The target is a DUF2384 domain-containing protein from Cytophagales.

Target sequence: MNTIVSIPAAAATGMQFVQQVRTGLPTAEAQRQVRQLAVELDLTLGDMSGILATAERTFARQLSADKALALNKSQAERLLLLQLLAAHGLAVFEDQGKFNRWLRRPLPVLQQQSPLQLLDTVTGFRVVDQLLGRMEHGVYS

Starting minibinder: SERERRRRKRRVLREVESIMARFRRGEDPEEAEEELEELRAKNPHLSLAIFLDISDAINEVKAAMQ

Computed backbone of the complex, before any changes:
């Protein structure tokens, strides 16, 4: 079963998701995708709030409210980046558990930081994705 | 600590299920809500999935009180 929303691997279809973010991500969709990624990647509240660049206490209140989760464009874009990274990581490791352990493993190339720790910035997403690409295409360390 | 975290996750999930089982059998919804809110407050950083599960349970209980 596909564990992420149909995000095609081809870069050309990324525009469909960009347009969806610009026109609005429905609140029920945002809630479902946050939950799906939290389960797949075994994320904490702190992990996700950092990835979405949202104060943890603010995010906790949004999730606790009797209202559906509403993400602004920046948060929605970061959620999309996470979905793409998760799909890429699963494709490289072919095992969710292995990818999840790698996400948390301090790496010398990242100055003993884990890939997960870098995902609080867009630049960090790019660095981690480049590492996955090198592993996928046989360019190691 | 990963072993400890997994053990805590299982313990919290069992507690949620226990609270919800009693609630569904007709026990006081206000008591269920209070227990769930306390459980969530004690474990805010354990797992986002569990935080959401507890939040869903709280909302189910609140809906029954309307």
């Amino acid at each position: 079963m596909n564990t992420i929303v149909s995000i095609p691997a081809a870069a050309a279809t990324g525009m469909q998701f960009v347009q969806q973010v610009r026109t609005g991500l429905p609140t029920a969709e945002a809630q479902r995708q946050v939950r799906q990624l939290a389960v797949e990647l075994d994320l904490t509240l702190g992990d996700m709030s950092g990835i979405l660049a949202t104060a943890e206490r603010t995010f906790a209140r949004q999730l606790s409210a009797d209202k559906a989760l509403a993400l602004n464009k920046s948060q929605a874009e970061r959620l999309l980046l996470l979905q793409l990274l998760a799909a890429h990581g699963l494709a490289v490791f072919e095992d969710q558990g292995k990818f999840n352990r790698w996400l948390r493993r301090p790496l010398p190339v990242l100055q003993q930081q884990s890939p997960l720790q870098l995902l609080d910035t867009v630049t960090g997403f790019r660095v981690v994705d480049q590492l996955l690409g090198r592993m996928e295409h046989g360019v190691y360390s | 600590s990963e072993r400890e975290r997994r053990r805590r996750k299982r313990r919290v999930l069992r507690e949620v299920e226990s609270i919800m089982a009693r609630f569904r059998r007709g026990e006081d919804p206000e008591e269920a809500e209070e227990e769930l809110e306390e459980l969530r407050a004690k474990n805010p950083h354990l797992s986002l999935a569990i935080f959401l599960d507890i939040s869903d349970a709280i909302n189910e209980v609140k809906a029954a009180m309307q």

All structures and binding outcomes here are computational predictions, and none has been measured.

The first variant, P44R, ranks better than the starting design and becomes the parent for further swaps. In a binder loop, Pro44 only grazes the target's Leu45, whereas Arg44 also reaches lightly to its Glu56. A positive side chain near that carboxylate may explain the gain, which comes although binder Leu52 loses a backbone hydrogen bond to target Arg35.

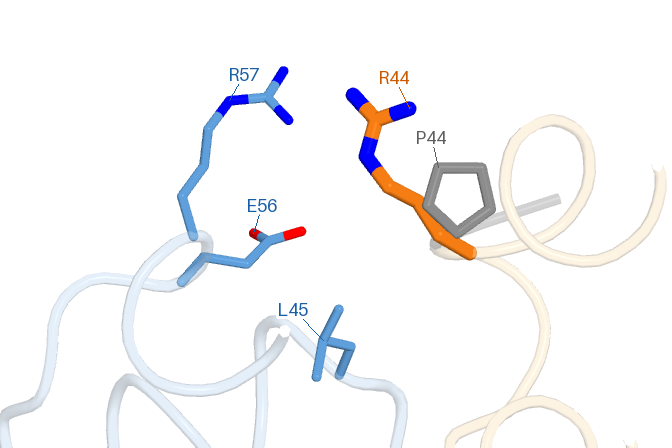
P44R beside target Leu45, Glu56 and Arg57, with the old side chain gray, the new one orange and target residues blue. Here and below, any dashes link polar atoms that lie close in one sampled model; the text counts only contacts that most of the models share.

With H45F, predicted affinity falls, and the parent stays. The binder's loop residue His45 brushes target Thr44 and Glu56, and phenylalanine does the same. The contacts do not explain the loss, though a nonpolar ring may suit these polar neighbours less well.

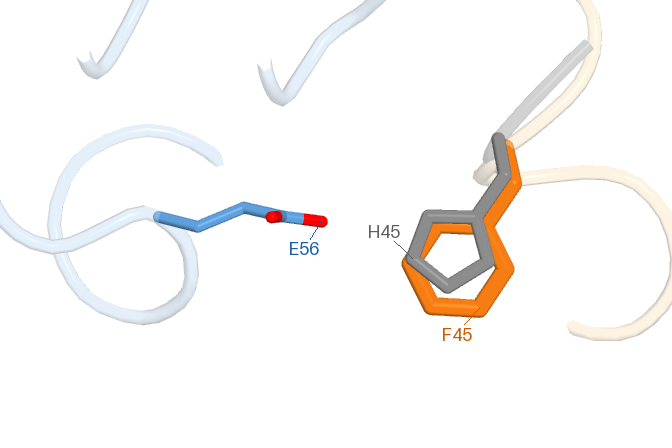
H45F next to the target's Glu56.

L48F + S55G ranks far worse and is dropped. In the parent's helix 3, Leu48 nestles against target Ala38, Thr44, Leu45 and Met48 and shares a backbone hydrogen bond with target Leu43, while binder Ser55 skims target Leu63. The variant cannot be placed reliably on the target, so its contacts are unknown. Phenylalanine could crowd the site and glycine could loosen the helix, but their effects are not separated.

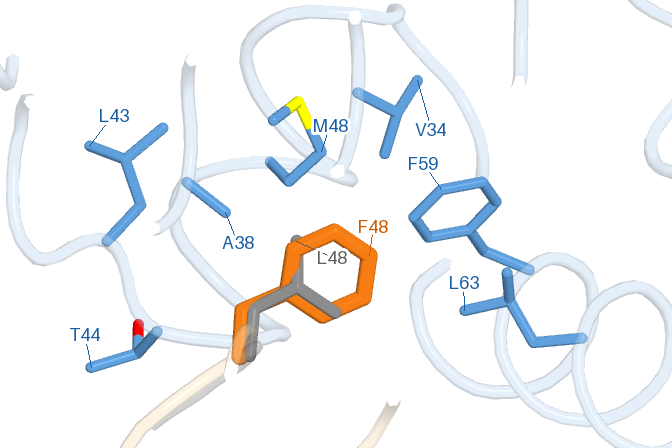
L48F among target Val34, Ala38, Leu43, Met48, Phe59 and Leu63.

Computed binding goes down with K9R + D53Y, so neither swap is kept. On binder helix 1, Arg9 preserves the salt bridge that lysine makes with target Asp42. On helix 3, Asp53 pairs with target Arg35, whereas Tyr53 finds no lasting partner. The missing charge pair is the likelier cause, though neither swap is tested alone.

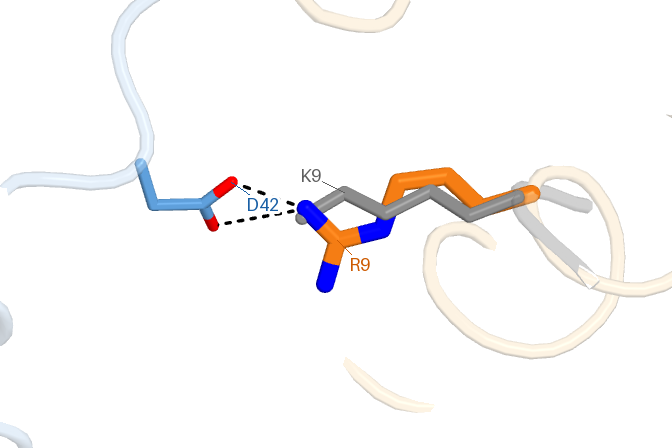
K9R with the target's Asp42.

L52I raises predicted affinity and is carried forward. Like leucine, this helix 3 isoleucine rests against target Arg35 and Leu63. The differences lie elsewhere: binder Leu48 now reaches target Phe59, and binder Asn59 hydrogen-bonds to the backbone of target Ser64 and leans on target Asp66. The altered branching may let the helix settle more closely.

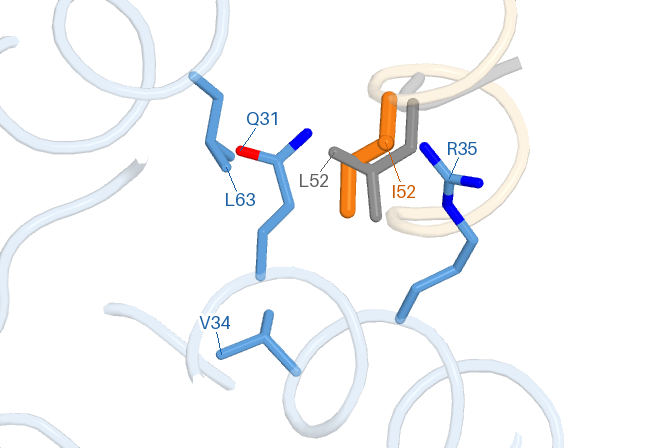
L52I amid target Gln31, Val34, Arg35 and Leu63.

L48Y sends computed binding sharply down, and the parent keeps its leucine. Tyr48 retains the backbone bond to target Leu43 and spreads onto target Val34, Arg35 and Leu63, but leaves Thr44. Binder Ile52 also comes away from target Arg35. A wider reach need not mean a better fit, and the large ring with its polar hydroxyl probably sits poorly in this mostly nonpolar pocket.

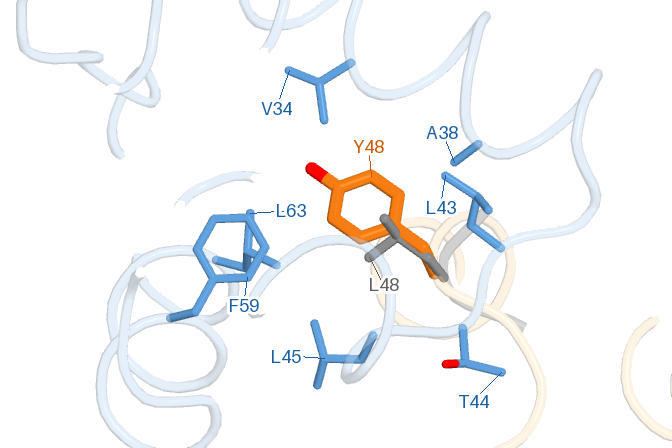
L48Y surrounded by target Val34, Ala38, Thr44, Leu45, Phe59 and Leu63.

The variant R5Y ranks worse and is set aside. On binder helix 1, Arg5 forms a salt bridge with target Asp42. Tyrosine lies against the same aspartate and hydrogen-bonds to it, but a neutral partner apparently does not make up for the lost charge attraction.

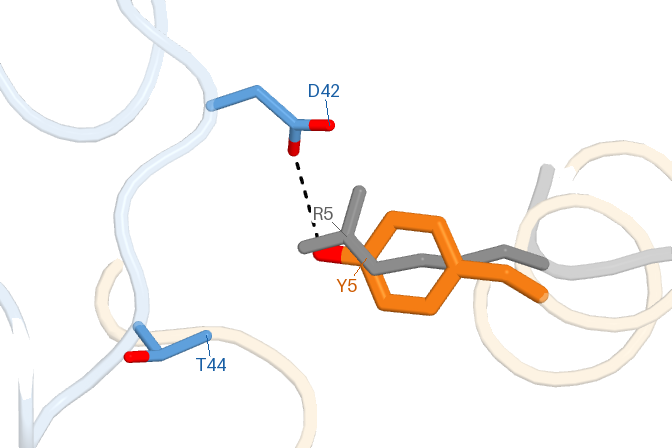
R5Y near target Asp42 and Thr44.

With H45D + N59K, computed binding goes up, giving a new parent. On helix 3, Lys59 exchanges asparagine's contacts for hydrogen bonds to the backbone of target Leu63 and Ala65, and lies along target Ser64. Binder Ala49 gains contact with target Arg35, and binder Ile52 with target Gln31. In the binder loop, Asp45 replaces histidine's light contacts with a negative charge near target Glu56, normally a repulsive arrangement. Lysine donating to backbone carbonyls looks the more helpful change, but the credit belongs to the pair.

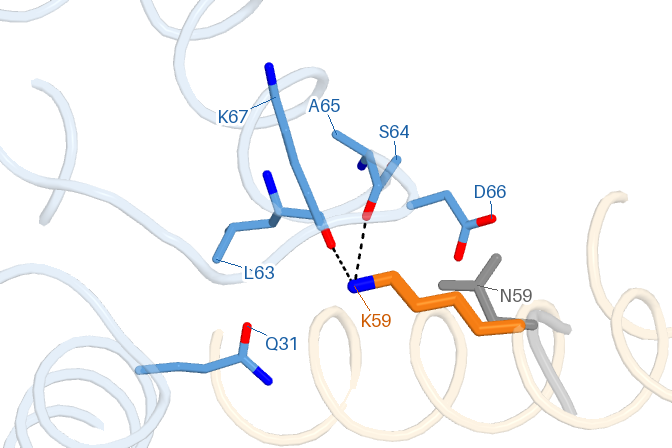
N59K alongside target Gln31 and the stretch from Leu63 to Lys67.

Predicted affinity falls steeply for F51I + S55M, which is discarded. The parent's Phe51, on helix 3, covers target Leu45, Ala60 and Leu63, while Ile51 holds no consistent contact. Binder Arg44 also slips off target Leu45, and binder Leu48 off target Phe59. Met55 presses on target Leu63 and Ser64 more fully than serine does, but this seemingly cannot replace the ring.

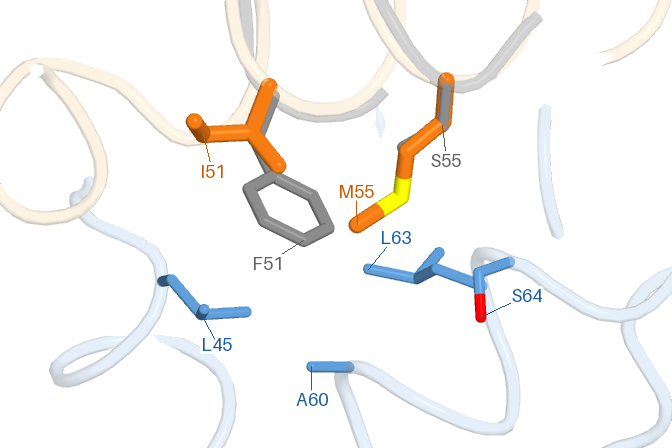
F51I + S55M facing target Leu45, Ala60, Leu63 and Ser64.

F51V ranks far worse, leaving the parent in place. Of the surface that phenylalanine covers, valine manages only a faint touch on target Leu63. This single swap shows that the position matters in its own right, probably because a short side chain cannot span the gap to the hydrophobic patch.

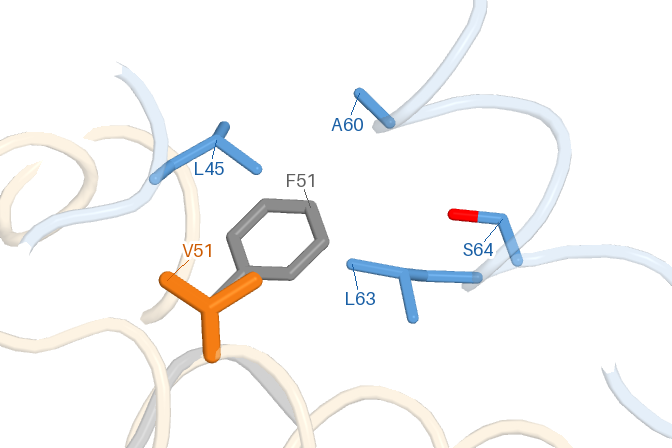
F51V opposite target Leu45, Ala60, Leu63 and Ser64.

K62R leaves computed binding about level and is not adopted. Neither lysine nor arginine at this site late in binder helix 3 engages the target consistently, and the charge is conserved.

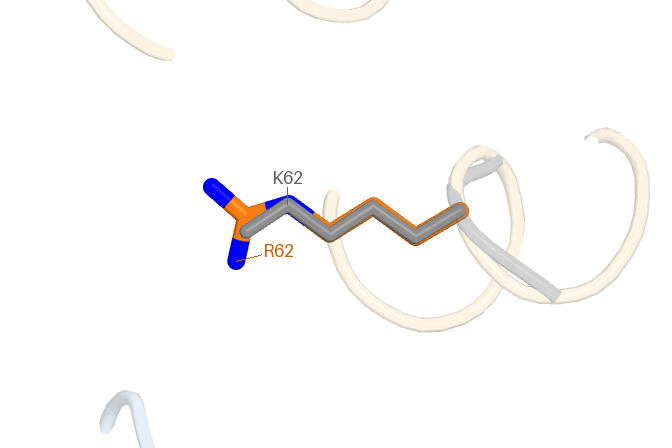
K62R, with no target residue near enough to draw.

For L48I + I52D, predicted affinity falls a long way, and the parent stands. Ile48 keeps leucine's partners and adds packing against target Leu43 and Leu63. Asp52 trades isoleucine's contacts with target Gln31, Arg35 and Leu63 for a salt bridge to Arg35. Elsewhere, binder Phe51 meets target Ser64, binder Lys59 pairs with target Asp66, and binder Asp45 is no longer near target Glu56. However, binder Arg40 loses its hydrogen bond to target Ser64, and binder Arg44 loses the salt bridge it has by now with Glu56. Lost nonpolar packing at position 52 may contribute, but either swap could be responsible.

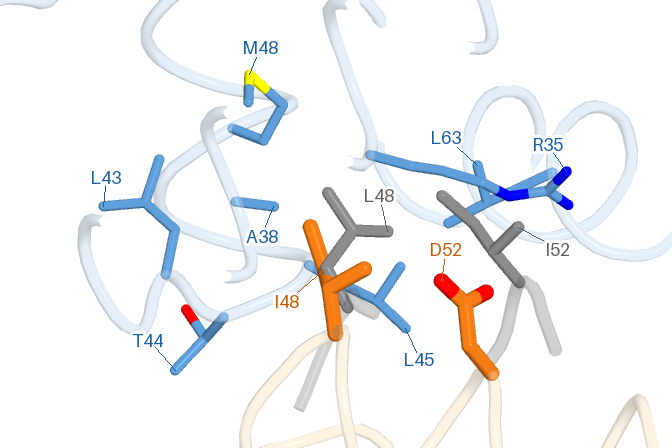
L48I + I52D against target Arg35, Ala38, Leu43, Leu45, Met48 and Leu63.

R3E + K62R ranks about the same as the parent, which is retained. Binder positions 3, on helix 1, and 62, on helix 3, have no persistent target partner before or after, which may be why even a charge reversal makes little difference.

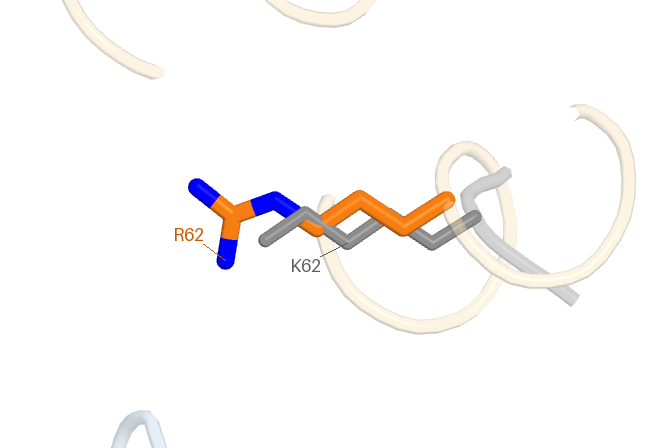
The K62R swap, with no target residue within drawing distance.

Predicted affinity holds roughly steady with F51Y + K59R, and the pair is not taken forward. Tyr51 stays on target Leu45 and Leu63 but gives up Ala60. Arg59 repeats lysine's hydrogen bonds to the backbone of target Leu63 and Ala65, resting on Asp66 in place of Ser64. Both swaps appear to conserve the useful chemistry, an aromatic ring and a long, positive hydrogen-bond donor.

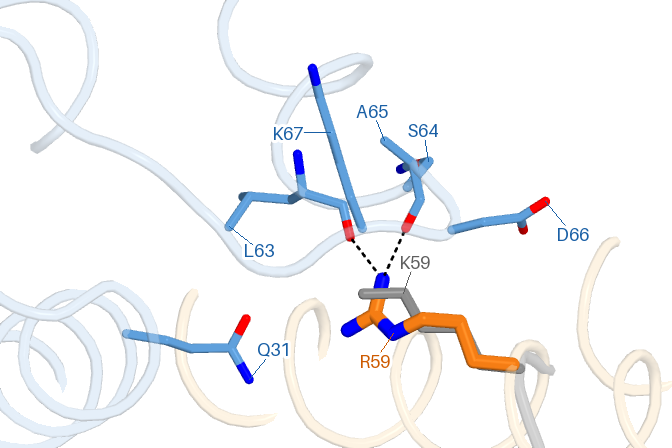
K59R beside target Gln31 and residues Leu63 through Lys67.

On its own, L48I ranks far worse and is rejected. Isoleucine keeps all of leucine's partners, including the backbone bond to target Leu43, and adds target Leu63, while binder Glu2 gains a salt bridge with target Arg101. These contacts do not account for the drop. Branching next to the backbone may suit the helix or the pocket poorly, and this swap could be enough to explain the result for L48I + I52D.

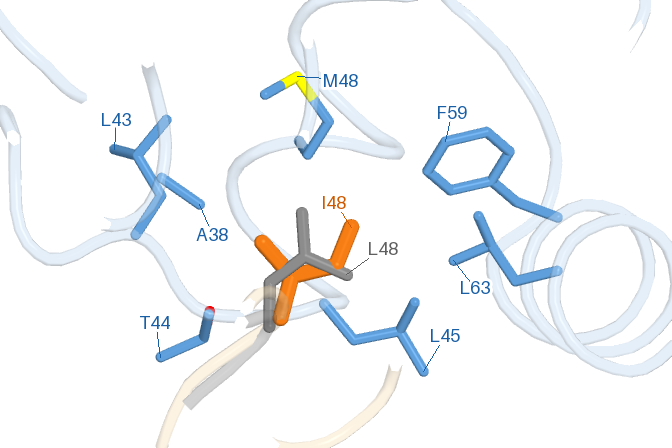
L48I among target Ala38, Leu43, Thr44, Leu45, Met48, Phe59 and Leu63.

Computed binding hardly moves with F51Y alone, so the parent keeps phenylalanine. Tyrosine again loses target Ala60 while staying against Leu45 and Leu63, suggesting that a ring across those leucines is what counts and that the hydroxyl is tolerated.

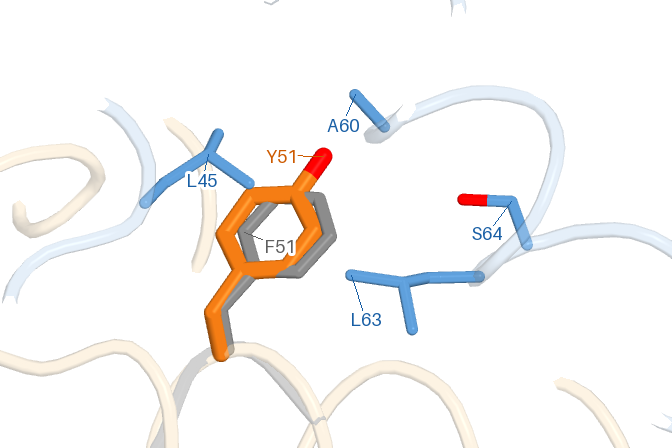
F51Y with target Leu45, Ala60, Leu63 and Ser64.

E38A ranks level with the parent and is left out. On binder helix 2, neither glutamate nor alanine makes a sustained contact with the target, consistent with a position outside the interface.

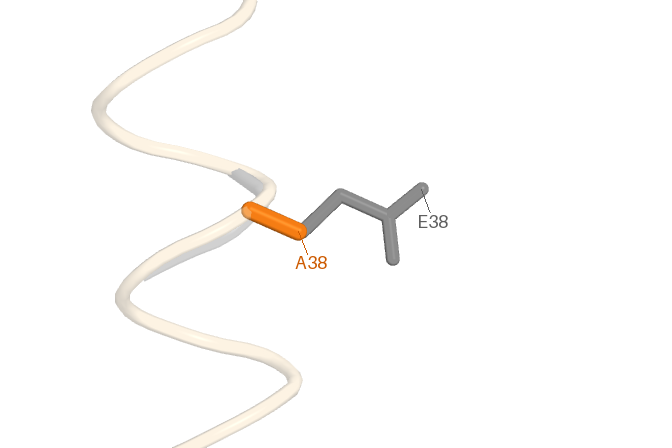
E38A, with no target residue close enough to show.

F51N brings a large fall in predicted affinity and is not kept. Where phenylalanine sits firmly on target Leu45, Ala60 and Leu63, asparagine only brushes the leucines. Being small and polar, it is presumably a poor cover for this greasy surface.

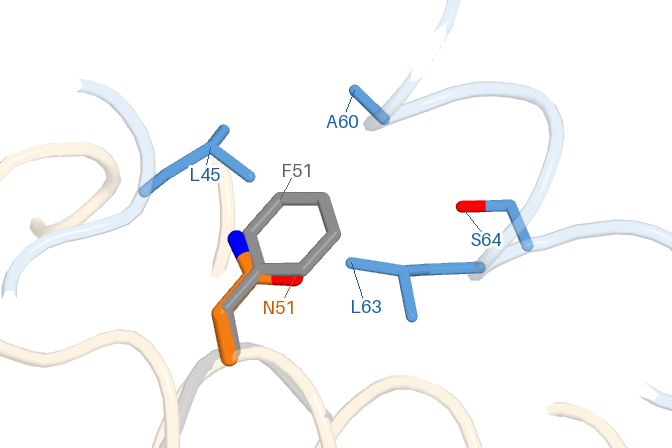
F51N across from target Leu45, Ala60, Leu63 and Ser64.

R44W + L46V ranks worse, and the parent is unchanged. In the binder loop, Arg44 lies against target Leu45 and forms a salt bridge with Glu56, whereas Trp44 simply rests on that glutamate. Val46, like leucine, just grazes target Thr44. Binder Asp45 is no longer close to target Glu56, and binder Arg5 gains a hydrogen bond to the backbone of target Asp42, but binder Ala49 leaves target Arg35 and binder Lys59 loses its bond to target Leu63. The broken salt bridge is a plausible cause, though it is not isolated.

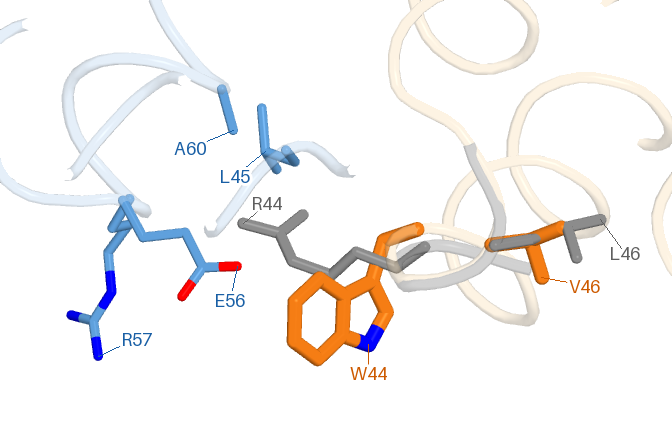
R44W + L46V near target Leu45, Glu56, Arg57 and Ala60.

The best design overall carries P44R + H45D + L52I + N59K. It ranks far better than the start, and its interface is predicted with confidence.

Final sequence: SERERRRRKRRVLREVESIMARFRRGEDPEEAEEELEELRAKNRDLSLAIFIDISDAIKEVKAAMQ

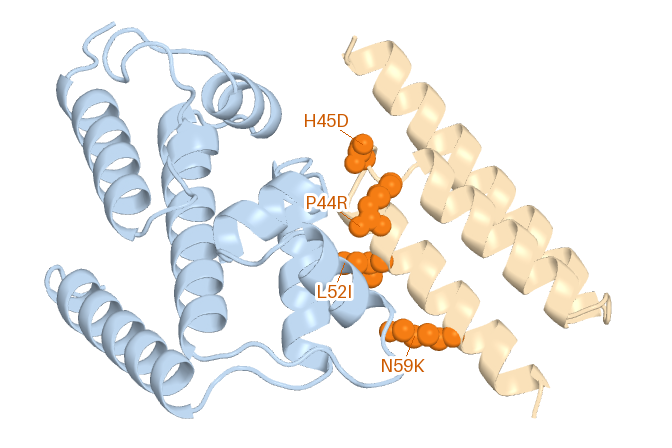
The whole final complex, with the target pale blue, the binder pale orange and side chains that differ from the start as orange spheres.

The predictions favor a binder whose helix 3 fits closely onto the target's nonpolar surface. Binder position 48 wants leucine, seated among target Ala38, Thr44, Leu45, Met48 and Phe59 with its backbone bonded to Leu43. Position 51 wants phenylalanine or tyrosine across target Leu45 and Leu63, and position 52 does better with isoleucine than leucine against target Arg35 and Leu63.

Around that core, the models favor complementary polar groups: positive binder residues at 5 and 9 for target Asp42, Arg44 for target Glu56, and probably Asp53 for target Arg35. Lysine or arginine at 59 reaches the backbone of target Leu63 and Ala65, although its benefit is never separated from that of binder Asp45. Binder Arg40 and Asp56 hydrogen-bond to target Ser64 and Gln31 respectively, but their importance is untested.

For predicted affinity, the main things to avoid are aromatic rings or isoleucine at binder position 48 and smaller, nonaromatic side chains at 51. Phenylalanine at 45 and aromatic replacements for the salt-bridging residues also appear unfavorable, while the swaps tried away from the interface, at 3, 38 and 62, offer no computed gain.